Scientist: The target is a DinB family protein from Undibacterium.

Target sequence: MSLKKHVQLMASYNQWMNEKLYLAASQLDEVALHLNRGAFFGSIYLTLNHIAVADTIWLKRLSANFLPDSGLPDSRQFRDIHRLDAPLFDNFQDLYDYRIEIDRILISIGDLVDEAMLLDSVHYHDLKGHPFSKNLFSLLMHLFNHQTHHRGQITTMLNQIQVDIGVTDLNALIPSN

Starting binder sequence: GPEELAQEFKDAVMIADGDTSEARAVFEKLKAALSSKDMRKLLQPKLNIAEADVSGLPTDDQFFEYIMSQV

Backbone model:
Amino acid sequence: MSLKKHVQLMASYNQWMNEKLYLAASQLDEVALHLNRGAFFGSIYLTLNHIAVADTIWLKRLSANFLPDSGLPDSRQFRDIHRLDAPLFDNFQDLYDYRIEIDRILISIGDLVDEAMLLDSVHYHDLKGHPFSKNLFSLLMHLFNHQTHHRGQITTMLNQIQVDIGVTDLNALIPSN
Amino acid sequence: GPEELAQEFKDAVMIADGDTSEARAVFEKLKAALSSKDMRKLLQPKLNIAEADVSGLPTDDQFFEYIMSQV
């Protein structure tokens, strides 16, 4: 499997999982959604928010390193975020709409990248202004792995209140050959 | 006081973004002010850390690395 096909698989898996989790979260009342359940970010809502925060930070960094005519949103179209726990929106529906938008952008990144880009480096500054240079493919895998980590926390919280989201295995999306 | 340092630590964690040096510096102040047991009792509720998740981590450094792995 090429690096590009791997990114496309992970972007599709990411979208598929987020659709399941956000659909399940949409069935919860405000109390259930915001209740501190002991997860690192506390509640289902705050964990979903943190994932979107992290993705926004990375998409802004990635957009700054792609050519202006790449078809990706301009880096200035992404919010400046200064804390990993920053609230993005005042309500769940706005966060949900944003999640859908981000997942479509991640699919588009998978379609846009080629092997040369994926072997190359991304130059960025962290939240403290320190410079870094890291491999694009590895940073995309970090983005997808980070979401899977926190989605595991969310599925645990959902399971504790008897909400089952069904199949979650990446294997379900791997084609037979 | 210790409560203010614990909040300072949480704030430093929330801006760490791959560089843990500021969070580490505050963590070292907490270590100087408190026993390992007392520091964990203070930080775990503030960061929503369950005892079961950290009881197998005997050192302060392992506890710190666990926290940083959760963001």
């Amino acid at each position: 499997m090429s690096l590009k096909k791997h990114v496309q698989l992970m972007a599709s898996y990411n979208q598929w999982m987020n659709e399941k989790l956000y659909l399940a979260a949409s069935q919860l009342d405000e109390v259930a959604l915001h209740l501190n359940r002991g997860a690192f970010f506390g509640s289902i809502y705050l964990t979903l928010n943190h994932i979107a925060v992290a993705d926004t930070i990375w998409l802004k960094r990635l957009s700054a390193n792609f050519l202006p005519d790449s078809g990706l949103p301009d880096s200035r179209q992404f919010r400046d975020i200064h804390r990993l726990d920053a609230p993005l929106f005042d309500n769940f529906q706005d966060l949900y709409d944003y999640r859908i938008e981000i997942d479509r952008i991640l699919i588009s990144i998978g379609d846009l990248v080629d092997e040369a880009m994926l072997l190359d480096s991304v130059h960025y500054h962290d939240l403290k202004g320190h410079p870094f240079s890291k491999n694009l493919f590895s940073l995309l895998m970090h983005l997808f792995n980070h979401q899977t980590h926190h989605r595991g926390q969310i599925t645990t919280m959902l399971n504790q209140i008897q909400v089952d989201i069904g199949v979650t295995d990446l294997n379900a999306l791997i084609p037979s050959n | 006081g210790p409560e203010e340092l614990a909040q300072e630590f949480k704030d430093a964690v929330m801006i760490a973004d791959g560089d843990t040096s500021e969070a580490r510096a505050v963590f070292e102040k907490l270590k100087a002010a408190l026993s390992s047991k007392d520091m964990r009792k203070l930080l775990q509720p503030k960061l929503n850390i369950a005892e079961a998740d950290v009881s197998g981590l005997p050192t302060d450094d392992q506890f710190f690395e666990y926290i940083m792995s959760q963001v």

Colleague: Every structure and binding outcome here is a computed prediction, not a measurement.

Scientist: The first variant changes the binder's isoleucine 15 to glutamate, glutamate 22 to threonine, leucine 47 to valine and asparagine 48 to methionine. Ile15 rests on the target's Lys128, which Glu22 grazes. Leu47 and Asn48 lie against target Phe40, and Asn48 hydrogen-bonds to target Asn36. Does it retain less predicted affinity than the incumbent, our starting design?

Colleague: Yes, far less, and no reliable pose emerges. Methionine cannot reproduce asparagine's hydrogen bonding, which may matter, but the changes come together and none can be singled out.

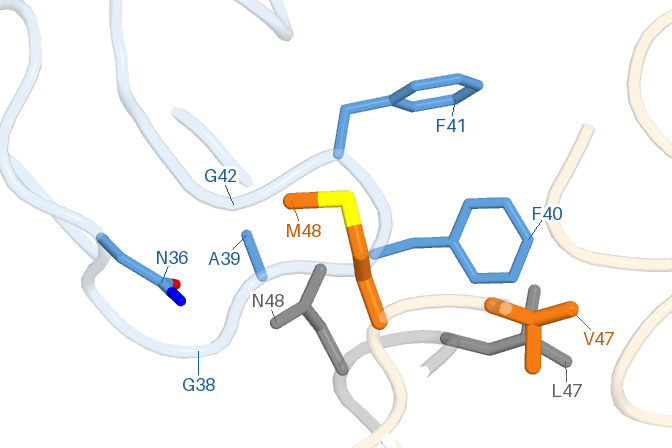
Asparagine 48 to methionine and leucine 47 to valine near target Asn36 and Phe40, with old side chains gray, new ones orange and target residues blue. The close-ups each come from a single predicted structure, whose polar contacts are dashed; a bond that most other predictions lack is treated as absent in the text.

Scientist: Asp11, in the binder's first helix, forms a salt bridge with target Arg83. What does aspartate 11 to tryptophan do to predicted binding?

Colleague: It weakens it sharply, leaving the binder's placement uncertain. A bulky neutral ring probably cannot replace a small carboxylate paired with arginine.

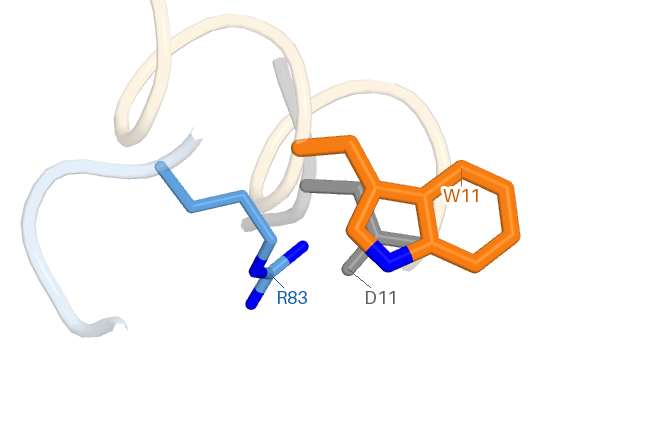
Aspartate 11 to tryptophan beside target Arg83.

Scientist: Met14, on the same helix, nestles against target Phe40, Phe41, Arg83 and Asp85, with a backbone hydrogen bond to Leu84. Is methionine 14 to threonine predicted to give a stronger binder or a weaker one?

Colleague: A much weaker one, with no dependable pose. Short, branched threonine likely lacks the reach and flexibility to fit this patch.

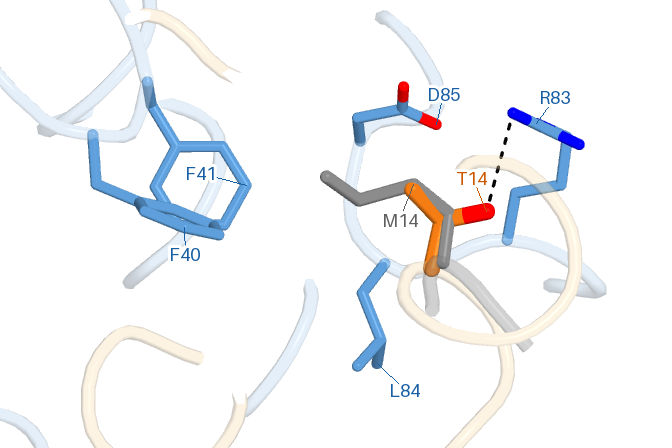
Methionine 14 to threonine among target Phe40, Phe41, Arg83, Leu84 and Asp85.

Scientist: Next come aspartate 19 to glutamine, leucine 47 to tryptophan, isoleucine 67 to alanine and valine 71 to phenylalanine. Binder Asp19 hydrogen-bonds to target Lys128 and His130, near the like-charged Asp126. The others all touch target Phe40, and Val71 also meets Leu84 and bonds through its backbone to His50 and His146. Does this variant lose or gain predicted affinity?

Colleague: It loses a great deal, and the complex cannot be modelled convincingly. Reshaping so much of the surface around Phe40 may spoil the fit, though the individual effects are unknown.

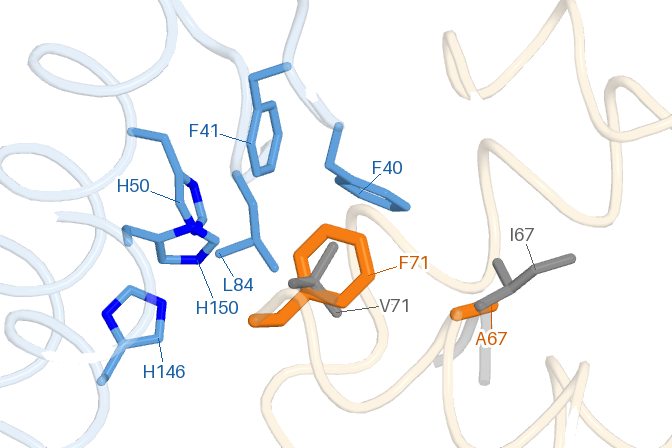
Valine 71 to phenylalanine and isoleucine 67 to alanine near target Phe40, His50 and His146.

Scientist: Val13, in the binder's first helix, only brushes target Phe40 and Leu84. After valine 13 to leucine, how well is it expected to bind?

Colleague: About as well as before. Leucine stays just as peripheral. Elsewhere, binder Val71 gains a backbone bond to target His150, while some packing on Phe40 and binder Gln70's bond to Gln153 disappear. The starting design remains the incumbent.

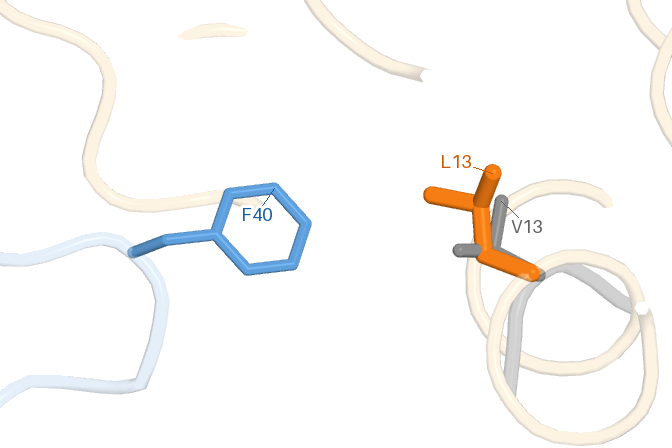
Valine 13 to leucine near target Phe40.

Scientist: Does isoleucine 15 to glutamate alone, replacing the side chain that rests on target Lys128, make the modelled binder stickier?

Colleague: No, about equally sticky, so it is not kept. Glu15 pairs with target Arg83 and binder Glu22 with Lys128, while binder Asp19 loses its backbone bond to Lys128. New salt bridges need not bring a net gain. This change alone also doesn't account for the first variant's loss.

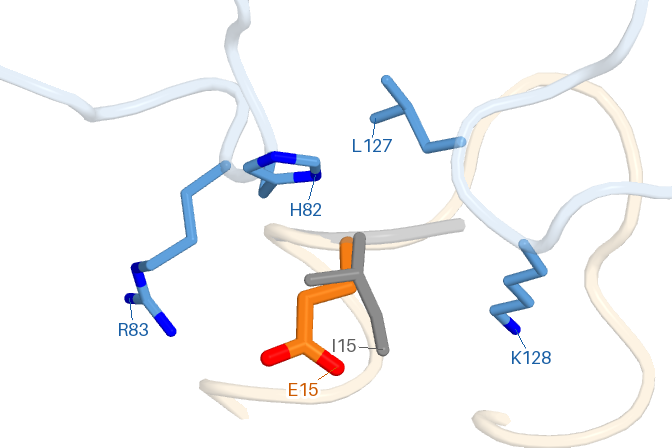
Isoleucine 15 to glutamate near target Arg83 and Lys128.

Scientist: Asp17, in the binder's loop after the first helix, forms a salt bridge with target Arg61, lies against Asp126 and Leu127, and bonds to Leu127's backbone. Does aspartate 17 to asparagine retain less predicted affinity than the incumbent?

Colleague: Yes, less. Asn17 hydrogen-bonds to Arg61 and touches target Leu84 and Leu127, but the salt bridge and backbone bond are gone. Since the shapes are so similar, the negative charge seems to be what counts.

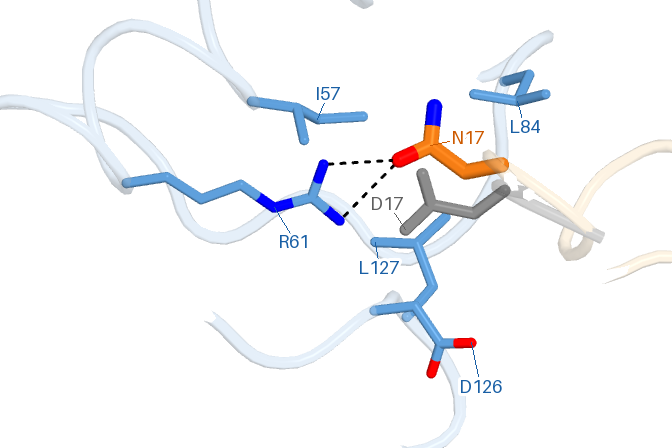
Aspartate 17 to asparagine near target Arg61, Leu84 and Leu127.

Scientist: And what does aspartate 17 to tyrosine, at that same partner of target Arg61, do to predicted binding?

Colleague: It weakens it severely, and no trustworthy pose remains. Tyrosine also lacks the charge, and its bulk probably crowds a site suited to a small acid.

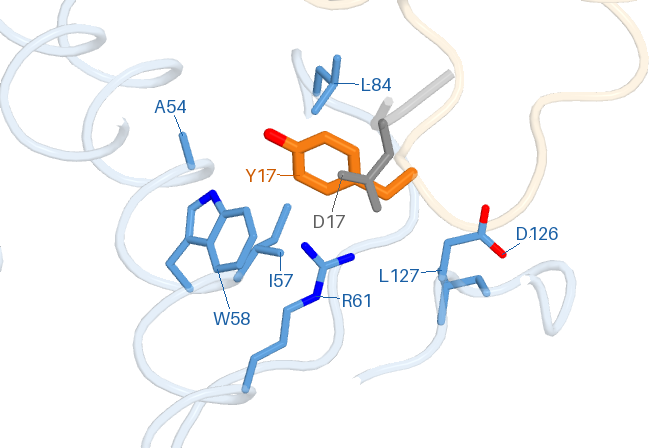
Aspartate 17 to tyrosine near target Trp58, Arg61 and Leu127.

Scientist: Gln70, in the binder's last helix, leans on target Phe40 and hydrogen-bonds to Gln153. Is glutamine 70 to lysine a stronger or weaker binder in the prediction?

Colleague: A weaker one, with an uncertain pose. A positive charge may sit less comfortably beside that aromatic ring than a neutral amide does.

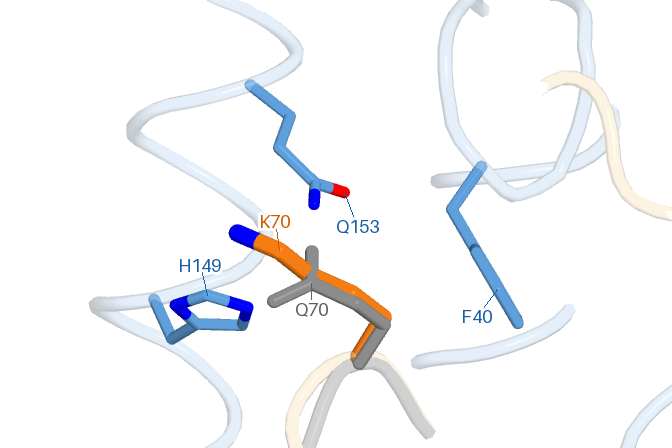
Glutamine 70 to lysine near target Phe40, His149 and Gln153.

Scientist: Glu22, in the binder's second helix, hardly reaches target Lys128. Does glutamate 22 to asparagine lose or gain predicted affinity?

Colleague: It gains, and this variant becomes the incumbent. Asn22 is equally distant, but binder Ala16 picks up a backbone hydrogen bond to Lys128. The benefit may be indirect, through how the neighbouring loop settles.

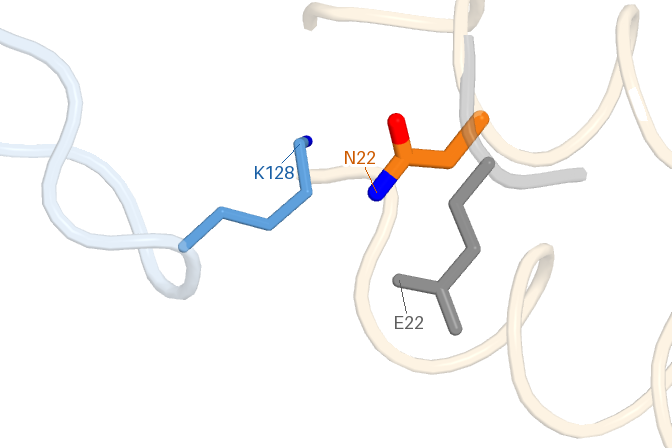
Glutamate 22 to asparagine near target Lys128.

Scientist: Now take alanine 16 to glutamate, glycine 18 to glutamate, leucine 47 to phenylalanine and isoleucine 67 to threonine. In the binder's loop, Ala16 has that bond to target Lys128 and Gly18 has no lasting contact. Leu47 and Ile67 press on target Phe40. How well is this expected to bind?

Colleague: Better than before, and all these changes carry forward. Glu16 forms a salt bridge with Lys128. Glu18 forms one with target Lys134, hydrogen-bonds to Tyr124, and lies against Asp126 and Phe132. Phe47 keeps the packing on Phe40, while Thr67 scarcely touches it. Acids meeting lysines offer a plausible explanation, but no change is isolated.

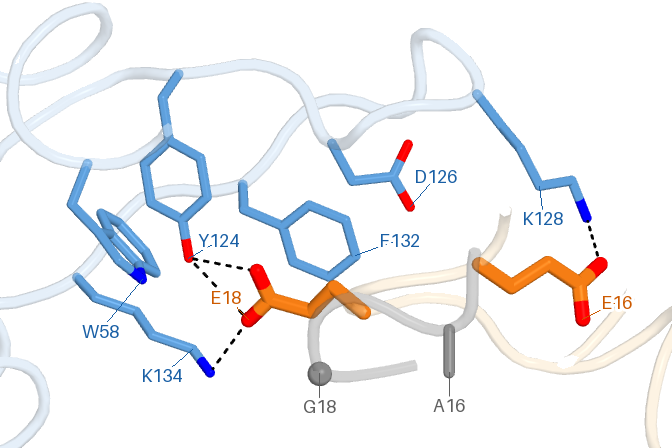
Glycine 18 to glutamate and alanine 16 to glutamate near target Tyr124, Lys128, Phe132 and Lys134.

Scientist: Binder Glu16 now pairs with target Lys128, Asp19 bonds to Asp126 and His130, and Phe47 and Gln70 rest on Phe40. Do glutamate 16 to isoleucine, aspartate 19 to asparagine, phenylalanine 47 to tyrosine and glutamine 70 to isoleucine together make the modelled binder stickier?

Colleague: No, far less sticky, with no credible pose. The loop loses negative charge while the side chains facing Phe40 change in shape and polarity. Either could contribute.

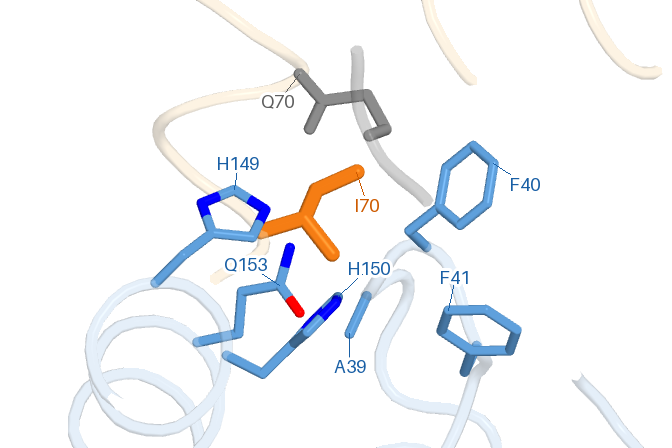
Glutamine 70 to isoleucine near target Phe40 and Gln153, with the variant laid onto the earlier design's pose.

Scientist: In the incumbent, Met14 contacts target Phe41, Arg83 and Asp85 and keeps its backbone bond to Leu84. Does methionine 14 to phenylalanine retain less predicted affinity?

Colleague: Yes, less. The ring reaches target Phe40 and loses Arg83, keeping the other contacts. Given the threonine result, this site seems to prefer a long, flexible side chain to a short or rigid one.

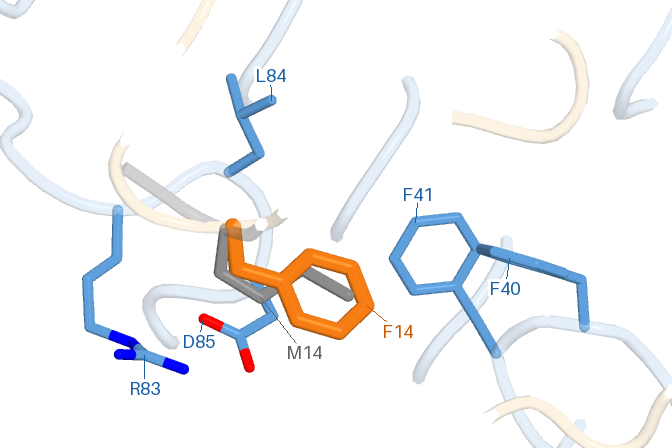
Methionine 14 to phenylalanine among target Phe40, Phe41, Arg83, Leu84 and Asp85.

Scientist: Binder Ile15 now only skims target His82, Arg83, Leu127 and Lys128. What does isoleucine 15 to threonine do to predicted binding?

Colleague: It strengthens it, giving a new incumbent. The contacts don't explain why. Thr15 skims the same residues, while binder Met14 loses its packing on Arg83 and Glu16 its salt bridge to Lys128.

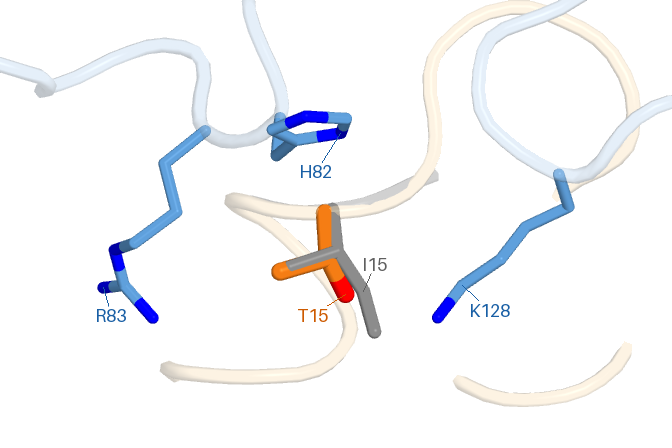
Isoleucine 15 to threonine near target His82, Arg83 and Lys128.

Scientist: Consider glutamate 16 to asparagine, glutamate 18 to arginine, aspartate 19 to glutamate and serine 69 to alanine. Binder Glu16 rests on target Lys128, Glu18 engages Tyr124 and Lys134, Asp19 meets Asp126, His130 and Phe132, and Ser69 grazes His149. Is the prediction a stronger binder or a weaker one?

Colleague: A much weaker one. Arg18 and Ala69 hold no stable contact, Asn16 only brushes the target, and Glu19 keeps just Phe132. Reversing the charge facing Lys134 is a likely cause, though it isn't tested alone.

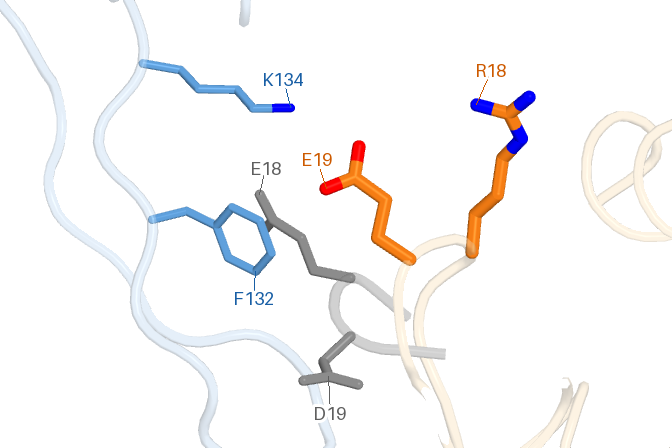
Glutamate 18 to arginine and aspartate 19 to glutamate near target Phe132 and Lys134, with the old binder laid onto the new pose.

Scientist: Binder Asn48, in a loop, hydrogen-bonds to target Asn36 and the backbone of Ala39 and Phe40, and touches Gly38. Does asparagine 48 to glutamine lose or gain predicted affinity?

Colleague: It loses affinity. Gln48 still touches Gly38 but trades those bonds for one to the backbone of target Gly42. The extra methylene apparently carries the amide past its original partners.

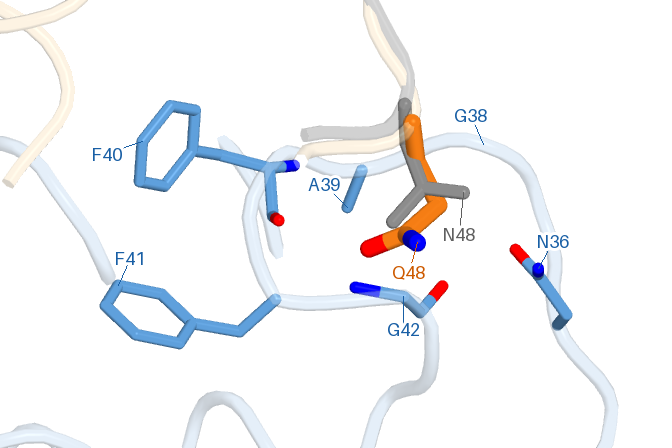
Asparagine 48 to glutamine near target Asn36, Ala39, Phe40 and Gly42.

Scientist: Binder Asp19 lies against target His130 and Phe132, with its backbone bonded to Asp126. After aspartate 19 to glycine, how well is the binder expected to hold?

Colleague: Less well than before. Gly19 has no persistent contact, and a new hydrogen bond from binder Thr15 to target Lys128 doesn't make up the difference. Glycine removes the packing and probably loosens the loop.

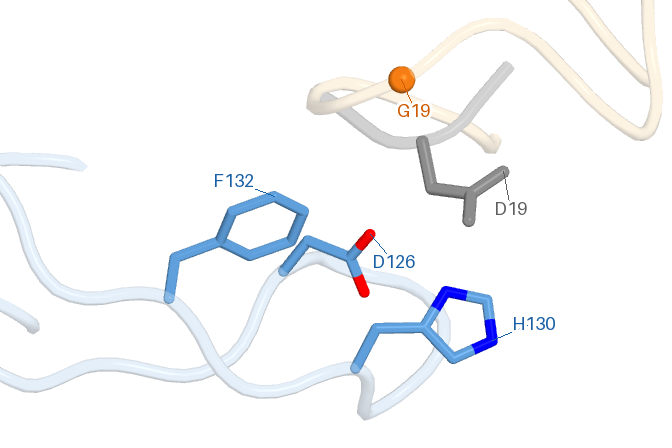
Aspartate 19 to glycine near target Asp126, His130 and Phe132.

Scientist: Binder Glu18 pairs with target Lys134, bonds to Tyr124 and rests on Asp126 and Phe132. Does glutamate 18 to aspartate make the modelled binder stickier?

Colleague: No, about equally sticky, so the incumbent stays. Asp18 keeps all those contacts, although binder Asp17 slips off target Leu84. The carboxylate appears to matter more than its reach.

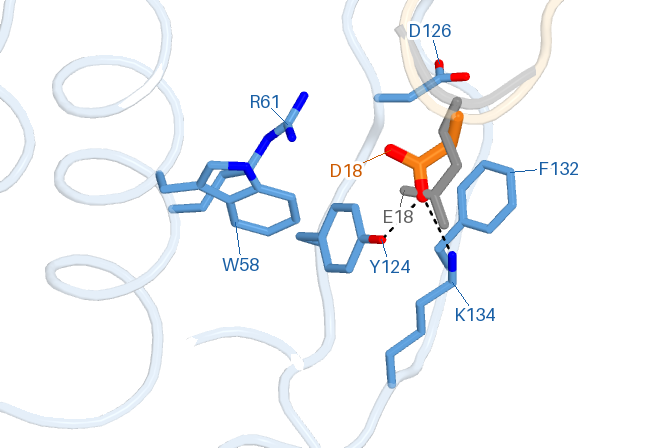
Glutamate 18 to aspartate near target Tyr124, Asp126, Phe132 and Lys134.

Scientist: Which design is best overall?

Colleague: The one carrying Thr15, Glu16, Glu18, Asn22, Phe47 and Thr67. It is predicted to bind far better than the start, with a confidently modelled interface.

Final binder sequence: GPEELAQEFKDAVMTEDEDTSNARAVFEKLKAALSSKDMRKLLQPKFNIAEADVSGLPTDDQFFEYTMSQV

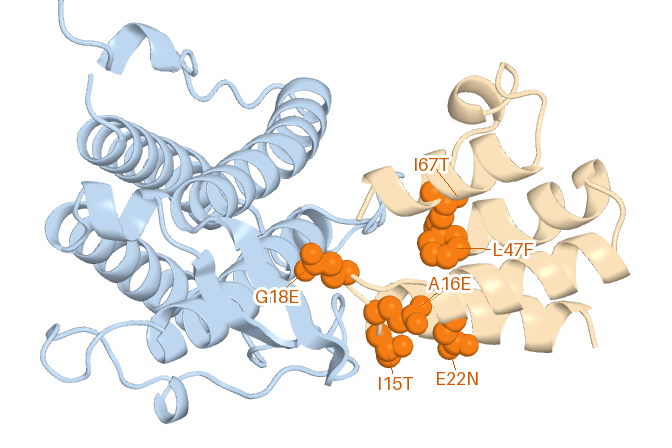
The final complex, with the target pale blue, the binder pale orange and side chains that differ from the start as orange spheres.

Scientist: So what does this target want from a binder?

Colleague: The predictions favor acids facing its basic residues: binder Asp11 at target Arg83, Asp17 at Arg61, and either glutamate or aspartate at position 18 by Lys134 and Tyr124. In the same binder loop, Asp19 packs against target His130 and Phe132, and Glu16 against Lys128.

Around target Phe40 and Phe41, they favor flexible methionine at binder position 14, a short amide at 48 and neutral glutamine at 70. Binder Phe47 and Val71 complete that patch, with Val71's backbone bonded to target histidines, though neither position is varied alone. At the margins, small polar Thr15 and Asn22 help for less obvious reasons.

They disfavor bulky rings at binder positions 11, 14 and 17, threonine at 14, losing the charge at 17, glycine at 19, a longer amide at 48, lysine at 70 and probably a positive charge at 18.